# Fitting a helical minibinder to regulation of nuclear pre-mRNA domain-containing protein 2

The surface our binder covers is a largely helical face of regulation of nuclear pre-mRNA domain-containing protein 2, with nonpolar side chains set among polar and charged ones. The 91-residue minibinder lays two helices across it.

Target sequence: HSAAGGSLESTLNRKLQNVTNTMDSIQGLSTWCIDNKKYHSVIVRHWIKCLRKSDASHRLNLLYLANDVIQNCKRKNAIVYRTAFAEVLPDAFHSNRAARRTDHASYSCFCGSSGKCGHG

Starting binder: SRERERESRRELEELKEDGDDYLEVFREIMKKQLKELAELAEESGSEEEREEYRREIEEQRKQHRRLKRNLRELFELALKEYRKRLERAAQ

Co-folded model of the target and the binder:
């Protein structure tokens, strides 16, 4: 049970860790982010930090959140979020070794197609 | 240098592959989540609760379609930002 009275950052971290895939959860946190757009740099920095520590299911939740913020930021005068998320997206998509290796190498070996593998 | 350019191009290609991998993983996760919601709807004791779950299923399908449609744009934003990083490193 964390202390909520200290800082925006403490509140933000809790919200990011607890966001779920429900409509209410995504939209609630998206609205909170837009209402706090003056802190967009802090918000996006903690978003990528949380994403990097999260499993795939929670990464999807965080991507739904970012997508909702980006979609709504034009209508709600919070365009700064589009730029802020763009700055961290390379880090968000940077793979760990296991995911990249499993997806690509497995399939190629079964097909046996290129000069690297040599199966017919 | 020339070698840095080639390494940077490889990293851009890996970023694109990572995006494609995540699309597949995310599709599978979304399918499992929707199946869970459908099961909860069937197990609900009230019609009000069942309708709420059905509404959530529809909204999650919409969210995922929007994410898929926008993911190309998100990759372009990521590539654009990555190129800026390369330009700064070259100075």
């Amino acid at each position: 049970h964390s202390a909520a009275g200290g800082s925006l950052e403490s509140t933000l971290n809790r919200k990011l860790q607890n966001v779920t895939n429900t409509m209410d959860s995504i939209q609630g946190l998206s609205t909170w982010c837009i209402d706090n757009k003056k802190y967009h740099s802090v918000i996006v920095r903690h978003w990528i930090k949380c994403l990097r520590k999260s499993d795939a299911s929670h990464r999807l939740n965080l991507l739904y959140l970012a997508n909702d913020v980006i979609q709504n930021c034009k209508r709600k005068n919070a365009i700064v979020y589009r730029t802020a998320f763009a700055e961290v997206l390379p880090d968000a998509f940077h793979s760990n070794r296991a995911a990249r290796r499993t997806d690509h190498a497995s399939y190629s070996c079964f097909c046996g197609s290129s000069g690297k593998c040599g199966h017919g | 240098s020339r070698e840095r350019e080639r390494e940077s191009r490889r990293e851009l290609e890996e970023l694109k592959e990572d995006g494609d991998d995540y699309l597949e993983v995310f599709r599978e996760i979304m399918k499992k989540q929707l199946k869970e919601l459908a099961e909860l709807a069937e197990e609900s004791g009230s019609e009000e609760e069942r309708e709420e779950y059905r509404r959530e299923i529809e909204e999650q399908r919409k969210q995922h379609r929007r994410l898929k449609r926008n993911l190309r744009e998100l990759f372009e934003l990521a590539l654009k930002e990555y190129r800026k990083r390369l330009e700064r490193a070259a100075q």

Every structure here is computed, and every change in binding reflects a model's assessment of the interface rather than a measurement. Each trial mutates the running best binder.

## 1. A78T

Binder Ala78, on the second helix, touches the target's Leu89 and Pro90. Does A78T confer improved recognition? Yes, predicted recognition improves greatly, and the mutation is kept. Threonine also reaches target Phe93, probably filling space that alanine leaves empty. The pose shifts too, and binder Asp18 gains a hydrogen bond to target His94.

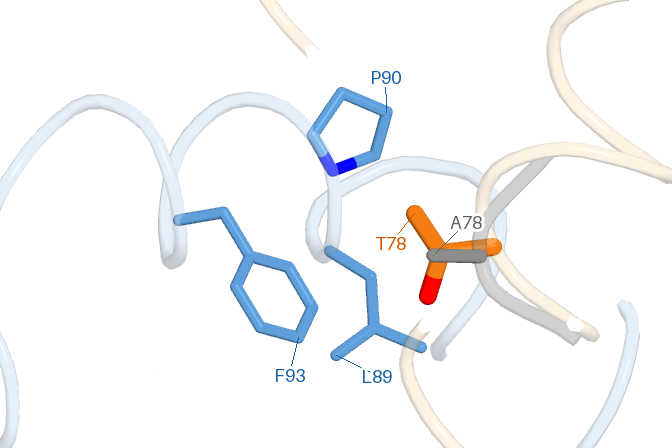
A78T beside target Leu89, Pro90 and Phe93, with the old binder laid onto the new pose, the old side chain gray, the new orange and target residues blue. Throughout, dashed lines are the polar contacts of just the one model drawn; some don't hold up in repeat predictions, and the text doesn't count them.

## 2. L67A

Binder Leu67 rests against target Asn21 and Tyr64. Is this binder improved by L67A? It appears not; predicted binding worsens sharply. Alanine retains Tyr64 but seems too short to reach Asn21.

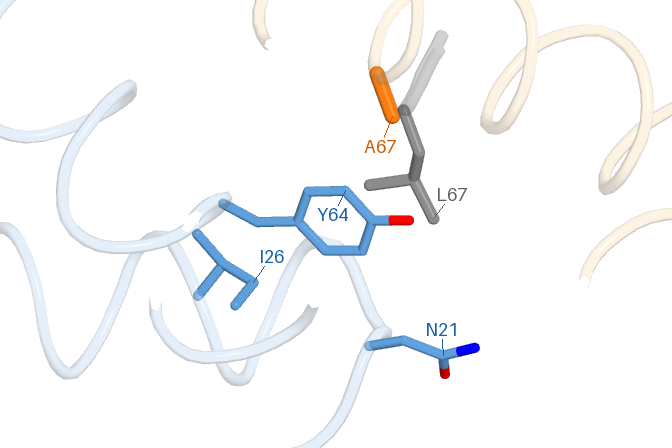
L67A with target Asn21, Ile26 and Tyr64.

## 3. F26V+R66Y

Binder Phe26, on the first helix, meets target Leu60 and Tyr64, while binder Arg66 touches target Met23. Which direction does binding move with F26V+R66Y? Steeply downward, in the model. Valine keeps only Leu60, tyrosine trades Met23 for a hydrogen bond to target Asp68, and the pose shifts. Either mutation could be responsible.

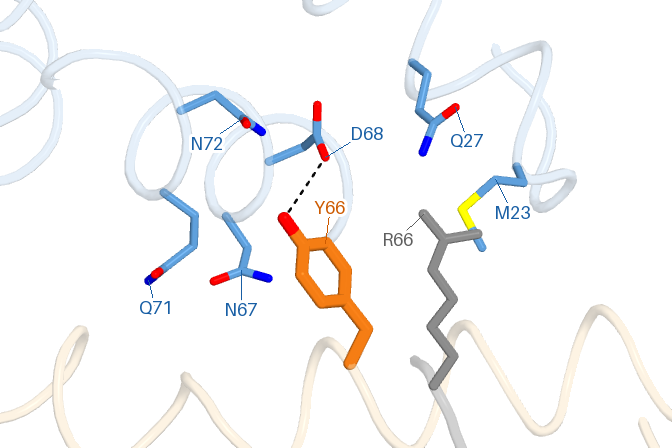
R66Y with target Met23, Gln27, Asn67 and Asp68.

## 4. L71I

Binder Leu71 nestles among target Leu60, Leu63 and Phe93. Would the L71I variant outcompete the running best? No, it is predicted to lose badly. Isoleucine leaves that cluster for target Tyr64. It is just as greasy as leucine, so its branching nearer the backbone probably spoils the fit.

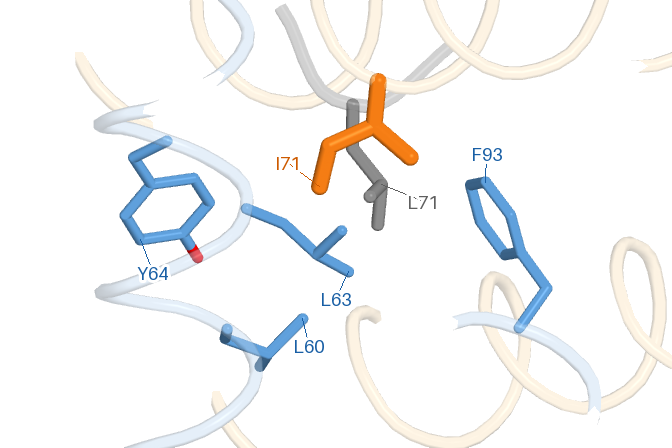
L71I with target Leu60, Leu63, Tyr64 and Phe93.

## 5. F26P+Y82V

Binder Phe26 contacts target Leu60 and Tyr64, and binder Tyr82 lies against target Pro90. Does F26P+Y82V confer improved recognition? No, predicted recognition is far worse. Valine keeps Pro90, but proline loses Tyr64, and binder Asp18 lets go of target Phe93 and His94. Proline may distort the first helix, though the pair prevents assigning blame.

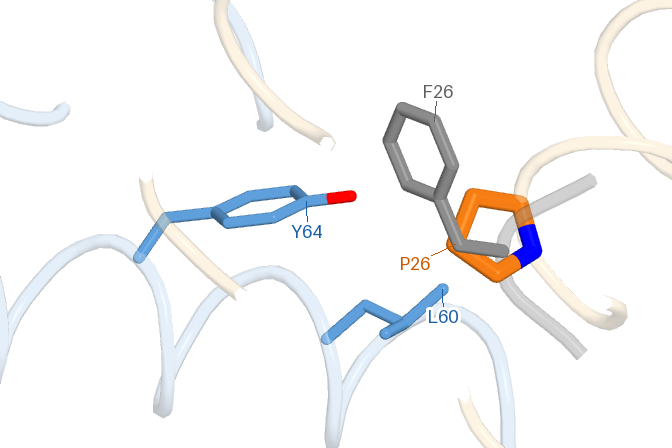
F26P with target Leu60 and Tyr64.

## 6. L74Y

Binder Leu74 is surrounded by target Leu63, Ala66, Asn67, Leu89 and Phe93. Is this binder improved by L74Y? It appears not; predicted binding is far worse, and the model cannot place the binder reliably. This mostly nonpolar pocket probably accommodates neither tyrosine's bulk nor its hydroxyl.

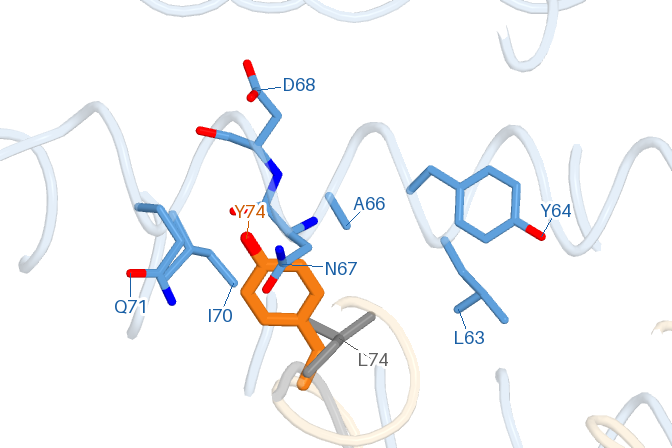
L74Y laid onto the earlier design's pose, with target Leu63, Ala66, Asn67 and Ile70.

## 7. D18Q

Binder Asp18 touches target Phe93, hydrogen-bonds to His94 and forms a salt bridge with Arg97. Which direction does binding move with D18Q? Far downward, by prediction. Glutamine keeps Phe93 and bonds to target Asn96, but gives up His94 and Arg97. The negative charge likely matters beside that arginine.

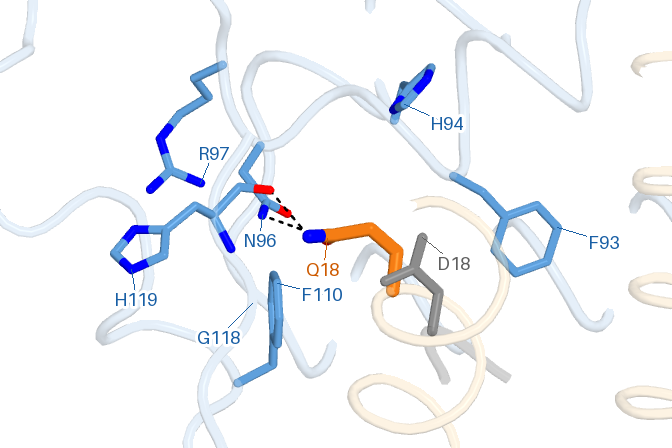
D18Q with target Phe93, His94, Asn96 and Arg97.

## 8. R66W+L74Q

Binder Arg66 touches target Met23, and binder Leu74 fills the pocket by target Leu63 and Phe93. Would R66W+L74Q outcompete the running best? No, it is expected to lose heavily, and no dependable pose emerges. Burying a polar amide in that pocket could be costly, but this trial cannot separate the mutations.

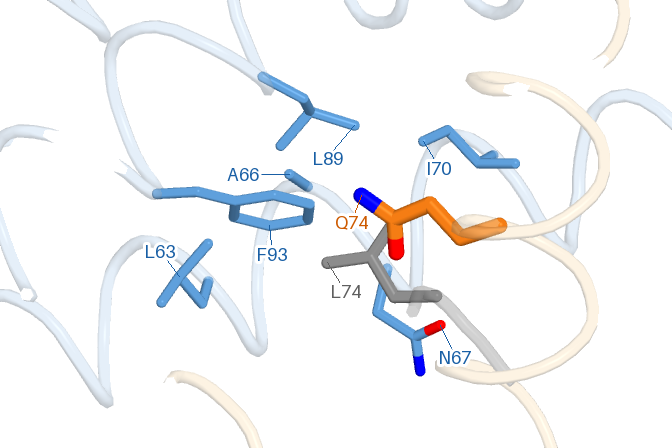
L74Q with target Leu63, Ala66, Asn67, Leu89 and Phe93.

## 9. L67N

Binder Leu67 still lies between target Asn21 and Tyr64. Does L67N confer improved recognition? Yes, predicted recognition improves, and the mutation joins A78T. Asparagine keeps Tyr64 and hydrogen-bonds to the backbone of Asn21. Recalling alanine, we can infer that this position needs to reach the target's loop, ideally with a polar group.

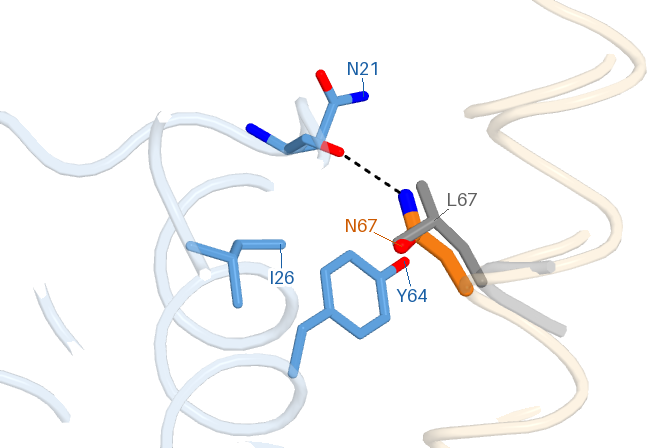
L67N with target Asn21, Ile26 and Tyr64.

## 10. K32Y

Binder Lys32, on the first helix, has no lasting contact with the target. Is this binder improved by K32Y? It appears not; predicted binding hardly changes. Tyrosine finds no stable partner either, and the running best stands.

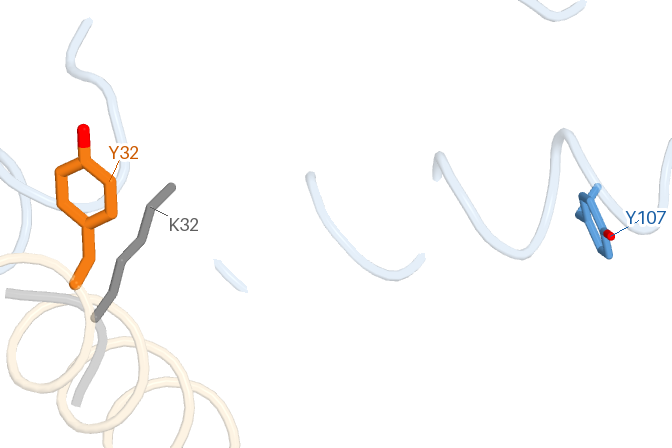
K32Y with target Tyr107.

## 11. Q63N

Binder Gln63 lies along target Asn21 and Thr22, bonding to the latter's backbone. Which direction does binding move with Q63N? Nowhere; the prediction stays about flat. The shorter amide only grazes this stretch, suggesting that the lost bond contributes little.

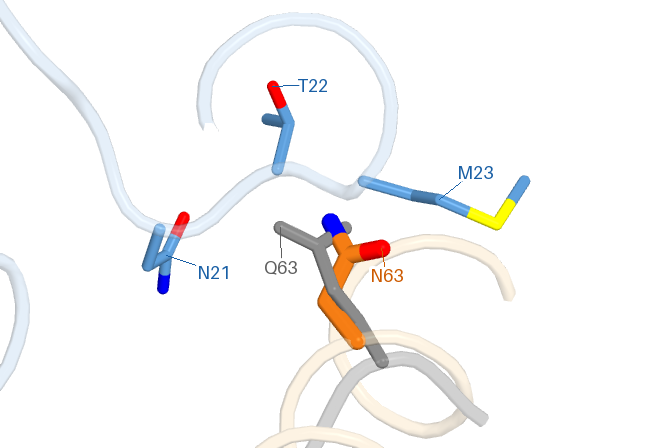
Q63N with target Asn21, Thr22 and Met23.

## 12. N70T

Binder Asn70 hydrogen-bonds to target Asn67. Would the N70T variant outcompete the running best? No, the model suggests it would lose. Threonine touches target Tyr64 and Asn67 without making that bond, so the paired amides are probably worth preserving.

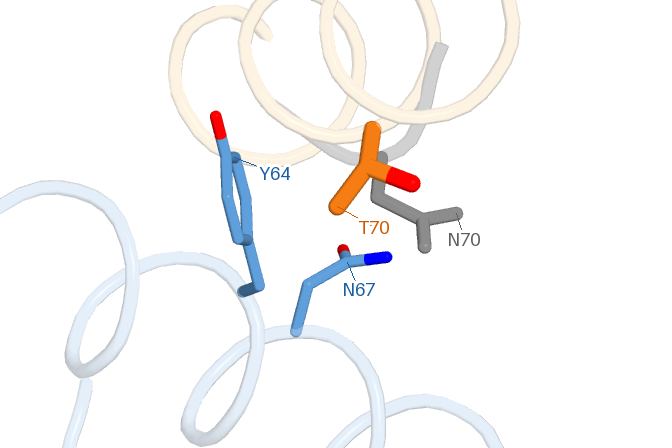
N70T with target Tyr64 and Asn67.

## 13. Q63D+R66W

Binder Gln63 meets target Asn21 and Thr22, and binder Arg66 touches only target Met23. Does Q63D+R66W confer improved recognition? Yes, predicted recognition improves, and both mutations are carried forward. Aspartate bonds to the backbone of Met23, while tryptophan spreads across target Met23, Ile26, Gln27 and Asp68. Either could help, and neither is tested alone.

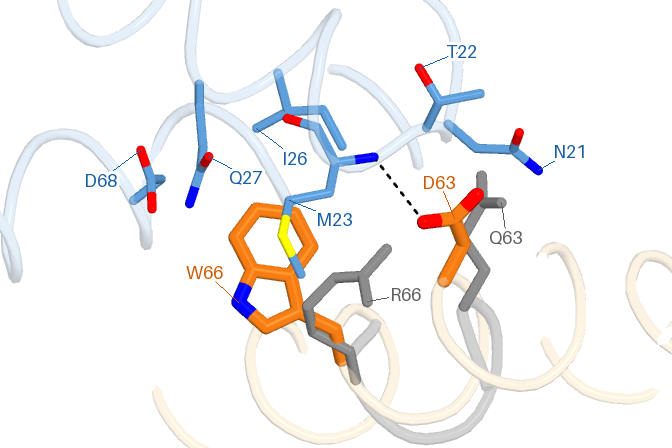
Q63D+R66W with target Thr22, Met23, Ile26, Gln27 and Asp68.

## 14. F26N+L77V

Binder Phe26 now only brushes target Leu60 and Tyr64, while binder Leu77 contacts target Ile70 and Arg82. Is this binder improved by F26N+L77V? It appears not; predicted binding worsens. Asparagine touches Leu60 and bonds to Tyr64, while valine loses Ile70. Both remove nonpolar bulk, but their separate costs are unknown.

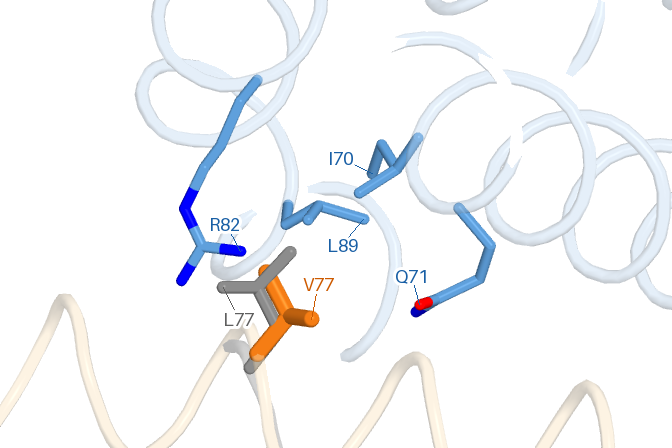
L77V with target Ile70, Gln71, Arg82 and Leu89.

## 15. L74Q

Binder Leu74 still occupies the pocket of target Leu63, Ala66, Asn67, Leu89 and Phe93. Which direction does binding move with L74Q alone? Downward, in the model. Glutamine bonds to the backbone of target Asn67 but loses Leu63 and Ala66. The bond apparently cannot repay the lost nonpolar fit, so this mutation plausibly contributed to the result of trial 8.

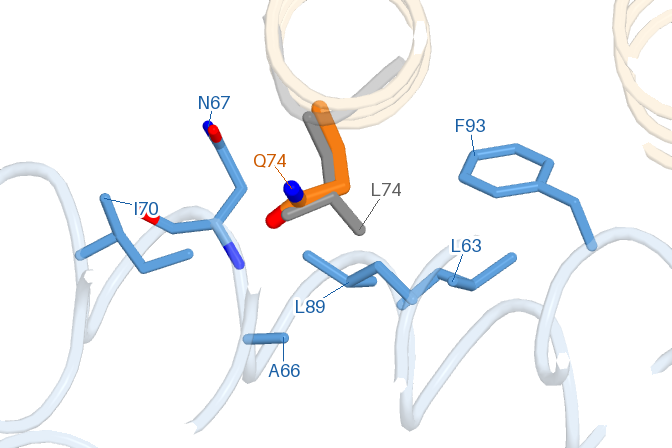
L74Q with target Leu63, Ala66, Asn67, Leu89 and Phe93.

## 16. Y22Q+D63Y

Binder Tyr22 lies among target Leu60, Leu63, Phe93 and Asn96, bonding to Arg59 and the backbone of Ala92. Binder Asp63 touches target Thr22 and bonds to the backbone of Met23. Would Y22Q+D63Y outcompete the running best? Plausibly not; the predictions look evenly matched. Those hydrogen bonds disappear, yet most other contacts persist. The bonds may be dispensable, or gains elsewhere may offset them.

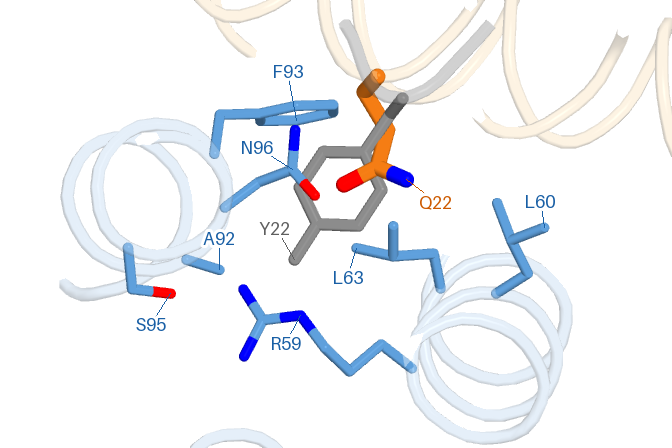
Y22Q with target Arg59, Leu60, Leu63, Ala92, Phe93 and Asn96.

## 17. W66I+F75I

Binder Trp66 covers target Met23, Ile26, Gln27 and Asp68, and binder Phe75 touches target Phe93. Does W66I+F75I confer improved recognition? No; predicted recognition is essentially unaffected. Ile66 keeps only Met23, and Ile75 keeps Phe93. Tryptophan's broad footprint therefore looks optional, which cautions against crediting it for trial 13.

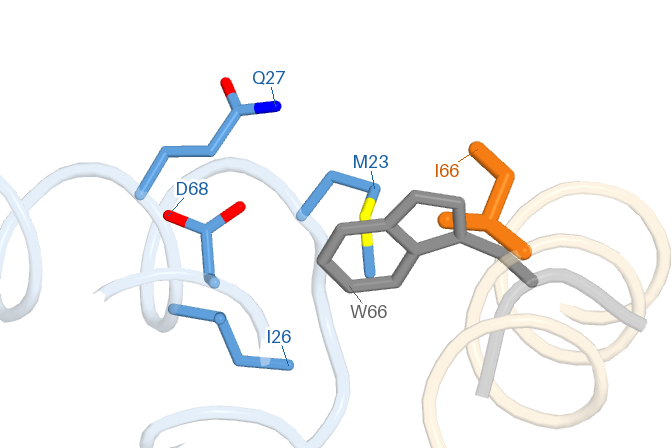
W66I with target Met23, Ile26, Gln27 and Asp68.

## 18. E73L

Binder Glu73 hydrogen-bonds to target Asn67. Is this binder improved by E73L? It appears not; little changes in the prediction. Leucine merely skims target Asn67 and Gln71, so this bond seems less important than the one from binder Asn70.

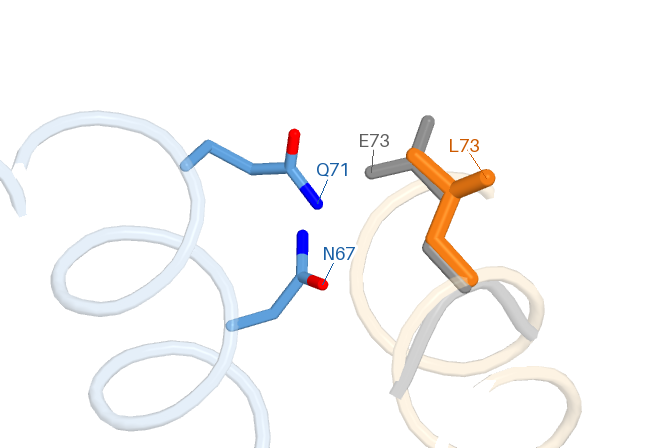
E73L with target Asn67 and Gln71.

## 19. L77Q

Binder Leu77 rests against target Ile70 and Arg82. Which direction does binding move with L77Q? Nowhere; predicted binding stays about level. Glutamine loses Ile70 and scarcely meets Arg82. That tolerance hints that F26N is the costlier mutation in trial 14, although valine need not behave like glutamine.

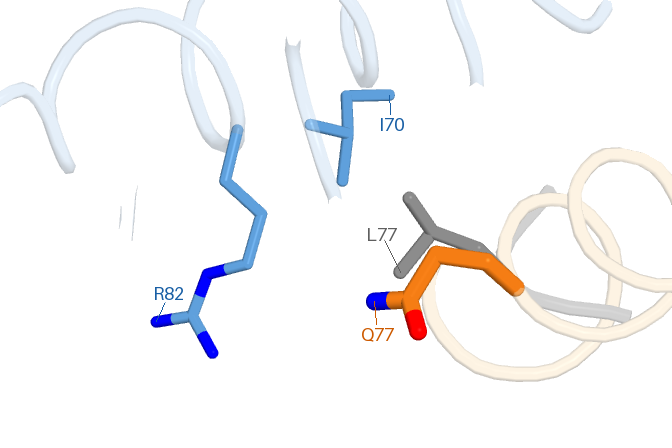
L77Q with target Ile70 and Arg82.

## What this target wants from a binder

The best design overall comes from trial 13 and carries Q63D+R66W+L67N+A78T. It is predicted to bind far better than the start, with a confidently modelled interface.

Final binder: SRERERESRRELEELKEDGDDYLEVFREIMKKQLKELAELAEESGSEEEREEYRREIEEQRKDHRWNKRNLRELFELTLKEYRKRLERAAQ

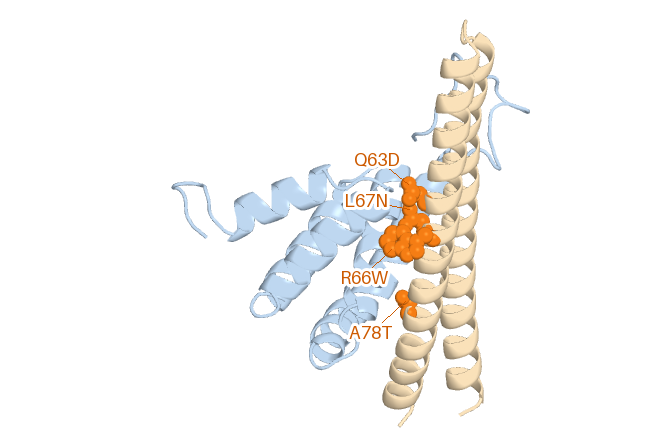
The final complex, with the target pale blue, the binder pale orange and side chains that differ from the start as orange spheres.

The predictions favor a closely fitted nonpolar core around the target's Leu63 and Phe93, with leucines at binder positions 71 and 74 and threonine rather than alanine at 78.

Around that core, they favor specific polar partners: binder Asp18 for target His94 and Arg97, binder Asn67 for the backbone of target Asn21, and binder Asn70 for target Asn67. Binder Asp63 and Trp66 help as a pair near target Met23, though each can be replaced in the combinations tried. Binder positions 32, 73 and 77 look tolerant, as do 22 and 75 in paired mutations.

The predictions argue against isoleucine at binder position 71, bulky or polar residues at 74, alanine at 67, threonine at 70 and losing the charge at 18. Keeping binder Phe26 also seems prudent, since every variant replacing it fares worse in the model, though always alongside another mutation.